# Designing a minibinder against the FDX-ACB domain

Our target is the FDX-ACB domain of the phenylalanine–tRNA ligase beta subunit from Lactobacillus acidophilus.

Here is its sequence: PKFPAIERDLSLLVDKEITNQEVENVIKSNAGKYLVDLKVIDVYEGSHIAIGKKSFAYNLTFLNRKDTLTDKVVNNAMDKIIAGLENDLDIKVR

And here is our starting binder: MPDEDDVVVVLIDKKGKERAAFVHDEDGNPLKSSDKDEEILKNAEKAIKLLVRETGLDYKDVEIEVISKSPEIKEKIKKVFERLKQ

All the structures and binding effects that follow are computed, and confirming them would take experiments.

## Round 1

We begin with aspartate 27 to glycine, and the complex is predicted to be far looser than with the parent sequence, our best design so far. The binder's Asp27 sits in a loop, resting against target His48. With glycine, no reliable binding arrangement emerges, perhaps because the loop loses a side chain and becomes more flexible.

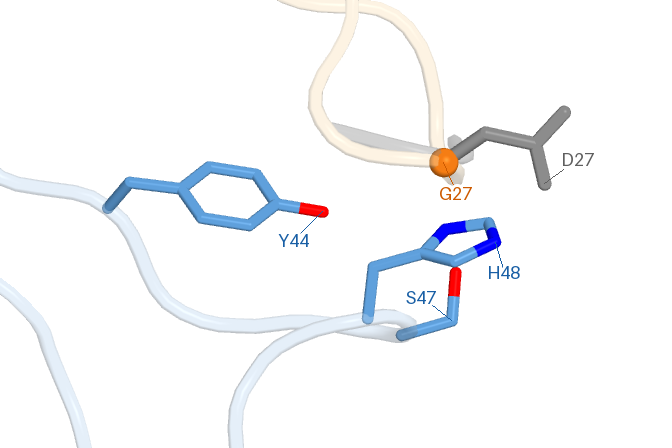
Aspartate 27 to glycine is overlaid on the parent pose, with the old residue gray, the new orange, and target Tyr44, Ser47 and His48 blue. These views use one predicted model apiece and draw its polar contacts as dashes; the text counts only contacts that most of the models share.

## Round 2

Leucine 51 to tyrosine with glutamate 54 to arginine is worth a look, because the pair severely impairs predicted binding. In the binder's first helix, Leu51 touches target Val43, while Glu54 lies against target Phe56 and forms a salt bridge with target Lys54. The variant cannot be placed with confidence. Extra bulk at 51 or a positive charge facing that lysine could be responsible.

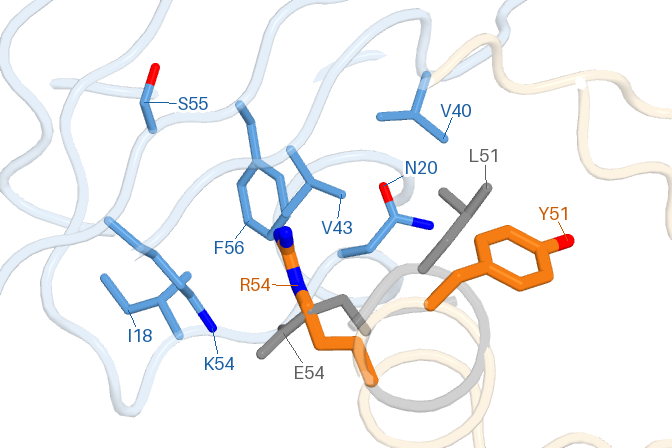
Leucine 51 to tyrosine and glutamate 54 to arginine are overlaid on the parent pose near target Val43, Lys54 and Phe56.

## Round 3

When we introduce lysine 17 to arginine and alanine 21 to isoleucine, the modelled complex is much weaker. On the binder's second strand, Lys17 pairs with target Glu24, and Ala21 only grazes target Ile41, Asp42 and Val43. No convincing fit remains. Arginine keeps the charge, so we might suspect crowding by isoleucine, but neither mutation is tested alone.

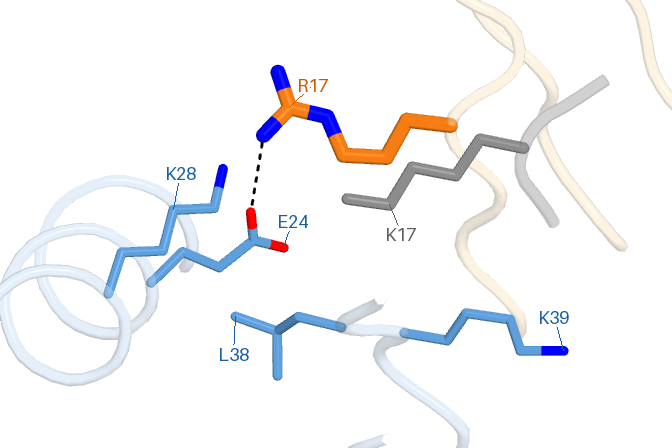
Lysine 17 to arginine appears with target Glu24, Lys28, Leu38 and Lys39.

## Round 4

We check histidine 24 to lysine computationally, and it looks like a large downgrade. The binder's loop histidine hydrogen-bonds to target Asp42 and leans on target Tyr44. Lysine still reaches the tyrosine and makes a salt bridge with the aspartate, but the binder shifts, and its Leu51 leaves target Val43. The new charge pair apparently cannot make up for that rearrangement.

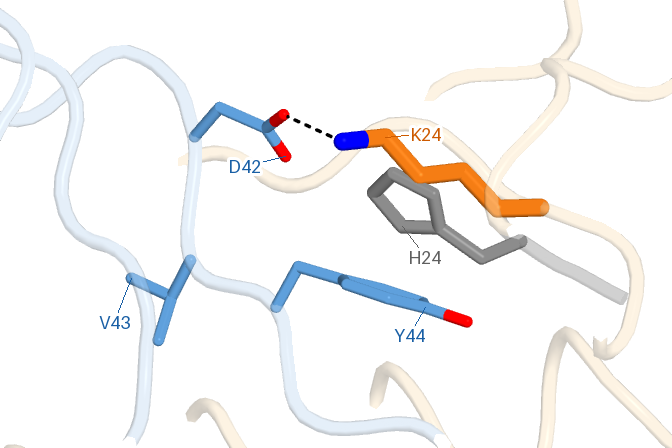
Histidine 24 to lysine appears beside target Asp42, Val43 and Tyr44.

## Round 5

With the binder bearing glutamate 54 to aspartate, the complex is expected to be much looser. The charge is unchanged, yet the binder finds no dependable position. Aspartate is one carbon shorter, which suggests that this helix residue needs glutamate's reach to engage target Lys54 and Phe56.

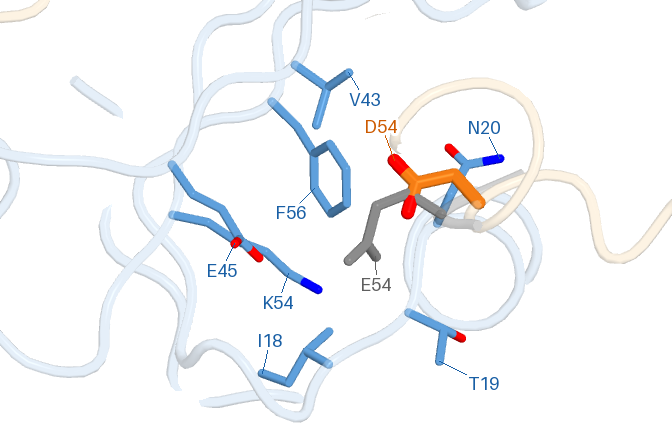
Glutamate 54 to aspartate is overlaid on the parent pose near target Glu45, Lys54 and Phe56.

## Round 6

Arginine 19 to tyrosine deserves a look, because it improves predicted binding. Both side chains sit on the binder's second strand against target Val40, so the contacts alone don't explain the gain. An aromatic ring may simply cover that nonpolar valine better than a flexible, charged chain does. This variant becomes the parent sequence.

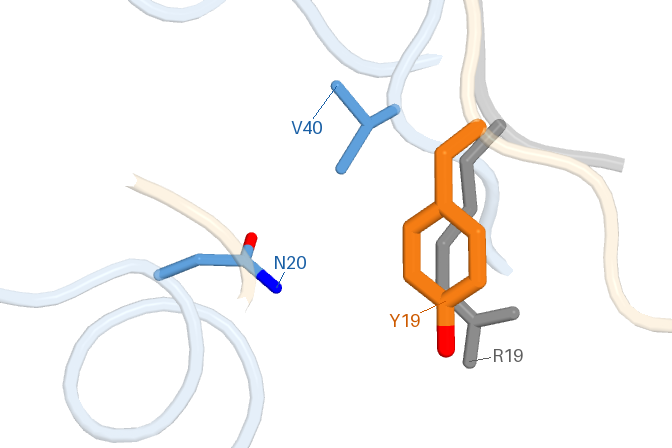
Arginine 19 to tyrosine appears with target Asn20 and Val40.

## Round 7

When aspartate 25 to proline is introduced, the computed complex is far weaker. The binder's Asp25 only brushes target Tyr44, yet proline leaves us without a trustworthy arrangement. Proline restricts the backbone and may distort the loop that presents binder residues 24 and 27.

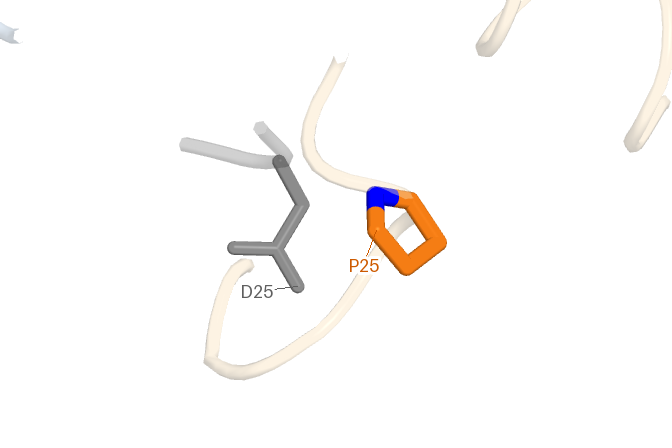
Aspartate 25 to proline is overlaid on the parent pose, with no target residue near enough to draw.

## Round 8

We model glutamate 18 to tryptophan with aspartate 35 to alanine, and they look like an upgrade. The binder's Glu18 hardly reaches target Val40, whereas tryptophan lies against target Lys39 and makes a backbone hydrogen bond with that valine. Next door, binder Lys17 gains a hydrogen bond to the backbone of target Leu38 and escapes the like charge of target Lys28, although binder Asp27 stops packing against target His48.

Binder residue 35 has no lasting target contact in either form. Extended strand pairing is therefore a plausible explanation, but we cannot separate the mutations. We carry both forward.

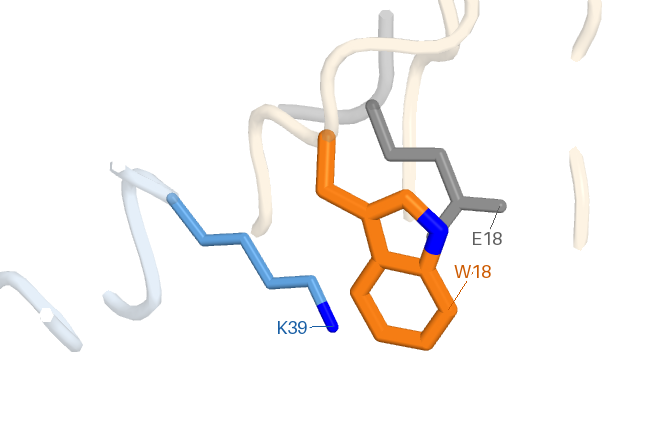
Glutamate 18 to tryptophan appears beside target Lys39.

## Round 9

For the binder bearing leucine 51 to phenylalanine, the predicted complex is far looser than with the parent sequence. Leucine fits against target Val43, while phenylalanine yields no credible placement. Together with the earlier tyrosine, this suggests there is little room here for an aromatic ring.

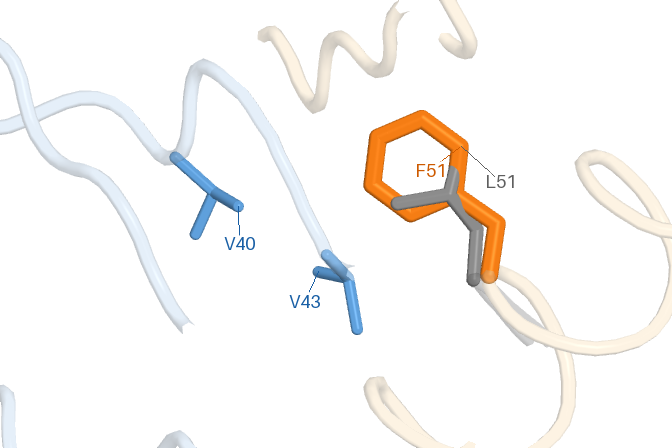
Leucine 51 to phenylalanine appears with target Val40 and Val43.

## Round 10

Phenylalanine 22 to arginine is worth examining, because it impairs computed binding. This strand residue keeps its packing and backbone hydrogen bond with target Asp42, and even adds a salt bridge to it. Elsewhere, though, binder Trp18 loses its hold on target Lys39 and Val40, binder Leu51 leaves target Val43, and binder Lys17 again approaches target Lys28. Those costs seem to outweigh the local gain.

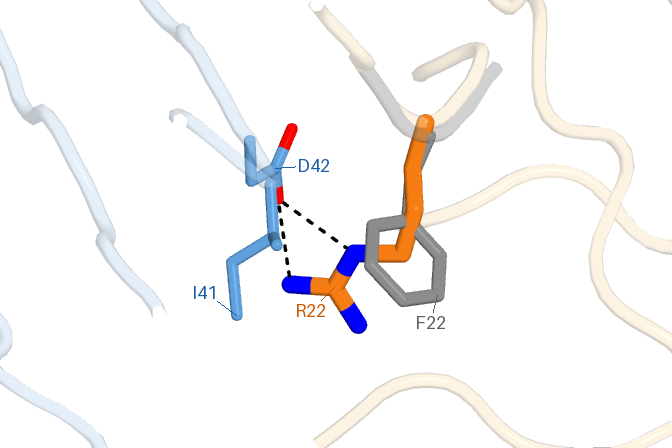
Phenylalanine 22 to arginine appears beside target Ile41 and Asp42.

## Round 11

When we introduce histidine 24 to arginine and leucine 51 to isoleucine, the modelled complex is tighter. In this parent sequence, His24 just rests on target Tyr44. Arginine keeps that contact and adds a salt bridge to target Asp42. The binder's Ile51 gives up steady contact with target Val43, while its Ala20 gains a backbone hydrogen bond to that valine.

Why might arginine succeed where lysine does not? Its flat, charged tip may suit both the aspartate and the ring, but the parent sequence differs and isoleucine may contribute too. We keep both mutations.

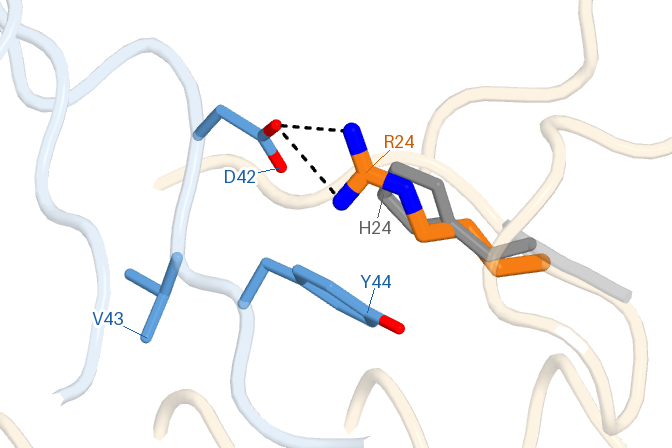
Histidine 24 to arginine appears with target Asp42, Val43 and Tyr44.

## Round 12

We check glutamate 26 to aspartate with aspartate 27 to glutamate, and the prediction looks like a wash. Binder residue 26 loses a glancing touch with target Ser47. Residue 27 keeps its backbone hydrogen bond to target His48 and adds one to that serine. With the charges preserved, this may be an even trade, and the parent sequence stays.

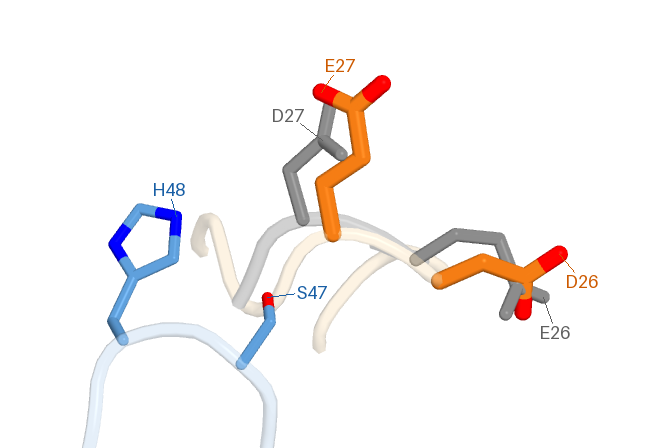
Glutamate 26 to aspartate and aspartate 27 to glutamate appear near target Ser47 and His48.

## Round 13

With the binder bearing leucine 50 to tyrosine, the complex is expected to be looser. From the helix, either side chain covers target Val43, Tyr44 and Glu45, and tyrosine adds a hydrogen bond to that glutamate. Binder Asp27 also gains a backbone hydrogen bond to target Ser47, but binder Glu54 loses contact with target Val43. Perhaps the larger ring keeps the helix from seating as well.

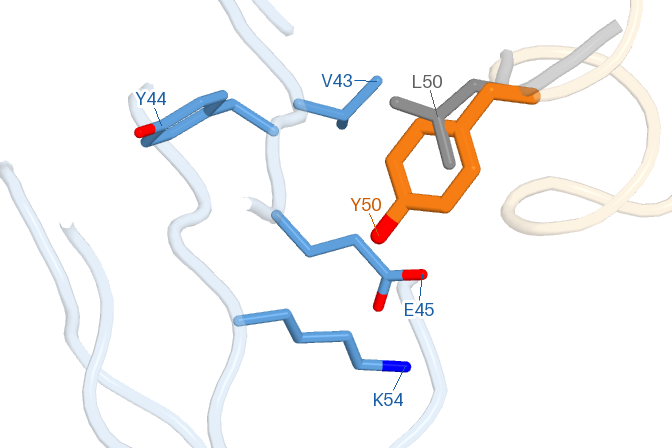
Leucine 50 to tyrosine appears with target Val43, Tyr44, Glu45 and Lys54.

## Round 14

Arginine 24 to serine merits a look, because it sharply impairs predicted binding. Arginine spans target Asp42 and Tyr44, and with serine the binder's placement becomes uncertain. A short, neutral side chain probably replaces neither the salt bridge nor the packing.

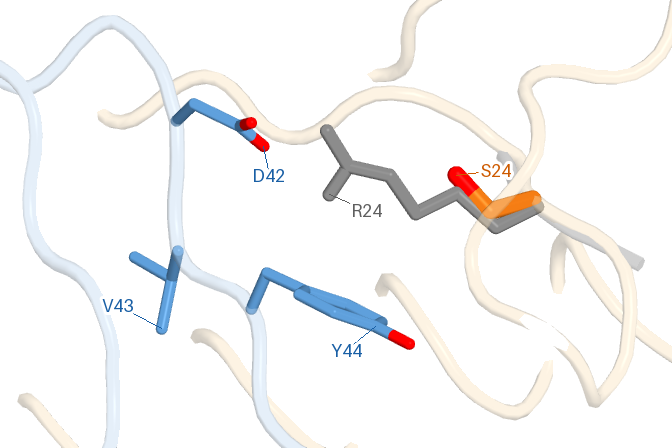
Arginine 24 to serine is overlaid on the parent pose near target Asp42, Val43 and Tyr44.

## Round 15

When tyrosine 19 to arginine and aspartate 27 to asparagine are introduced, the computed complex is weaker. The mutated residues keep their respective contacts with target Val40 and His48. However, binder Lys17, Trp18 and Ala20 lose hydrogen bonds to the target backbone at Leu38, Val40 and Val43, and that lysine nears target Lys28 again. This fits the earlier preference for tyrosine at 19, though asparagine may share the blame.

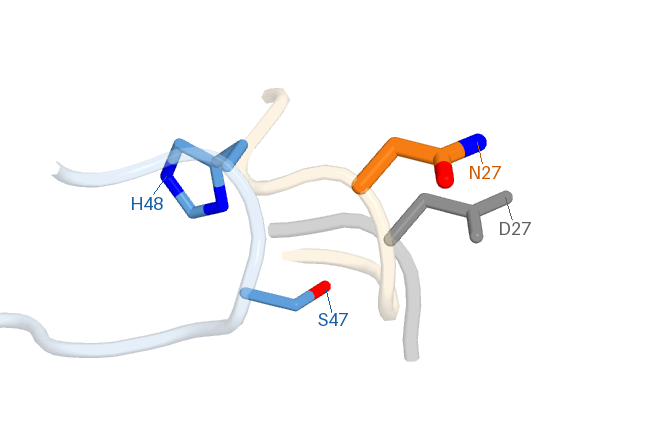
Aspartate 27 to asparagine appears beside target Ser47 and His48.

## Round 16

We model arginine 24 to alanine with leucine 50 to lysine, and they look like a major downgrade. No reliable complex emerges. Alanine cannot reproduce arginine's contacts with target Asp42 and Tyr44, and lysine puts a charge where leucine covers target Val43, Tyr44 and Glu45. Either mutation could account for the loss.

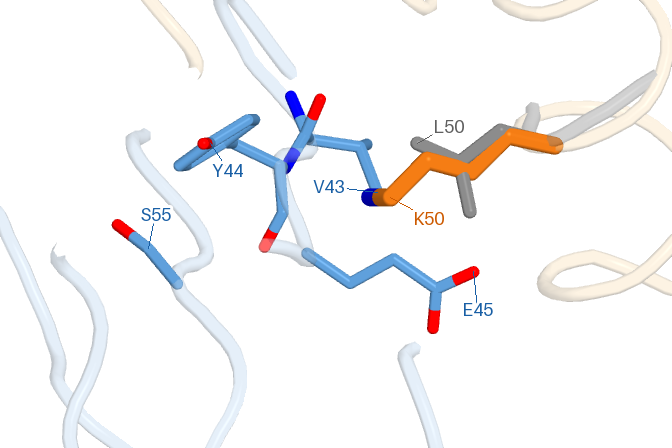
Leucine 50 to lysine is overlaid on the parent pose near target Val43, Tyr44 and Glu45.

## What this target wants

Our best design comes from round 11 and carries Trp18, Tyr19, Arg24, Ala35 and Ile51. It has a confidently modelled interface and is predicted to bind far better than the starting binder.

Here is its sequence: MPDEDDVVVVLIDKKGKWYAAFVRDEDGNPLKSSAKDEEILKNAEKAIKLIVRETGLDYKDVEIEVISKSPEIKEKIKKVFERLKQ

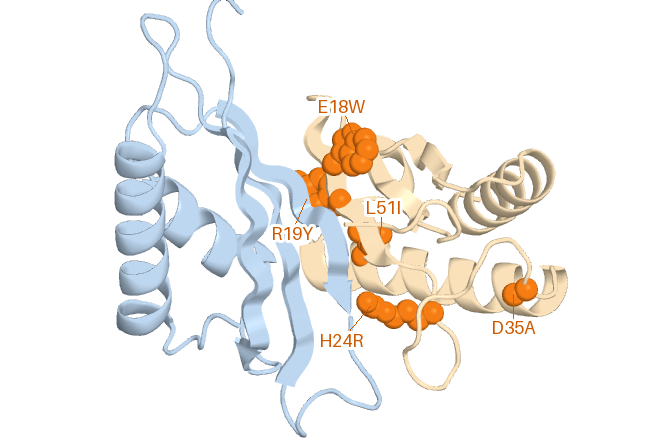
The final complex has the target in pale blue, the binder in pale orange, and the mutated side chains as orange spheres.

The predictions favor a binder strand, residues 17 to 22, hydrogen-bonded along the target's backbone from Leu38 to Val43. Binder Ala20 anchors that pairing, with Lys17 meeting target Glu24 and Phe22 resting on target Asp42. Tyrosine at 19 is favored over target Val40, as is tryptophan at 18 against target Lys39, though the latter is tested only alongside Ala35.

In the binder's loop, they favor arginine at 24, reaching target Asp42 and Tyr44, and tolerate swapping the acidic residues at 26 and 27. On its helix, they favor aliphatic side chains at 50 and 51 and the full length of glutamate at 54. The binder's Arg53, never varied, pairs with target Glu45.

Finally, the predictions argue against aromatic rings at binder positions 50 and 51, lysine or a small residue at 24, proline at 25 and glycine at 27. They also warn us against accepting a new salt bridge or hydrogen bond that costs contacts elsewhere.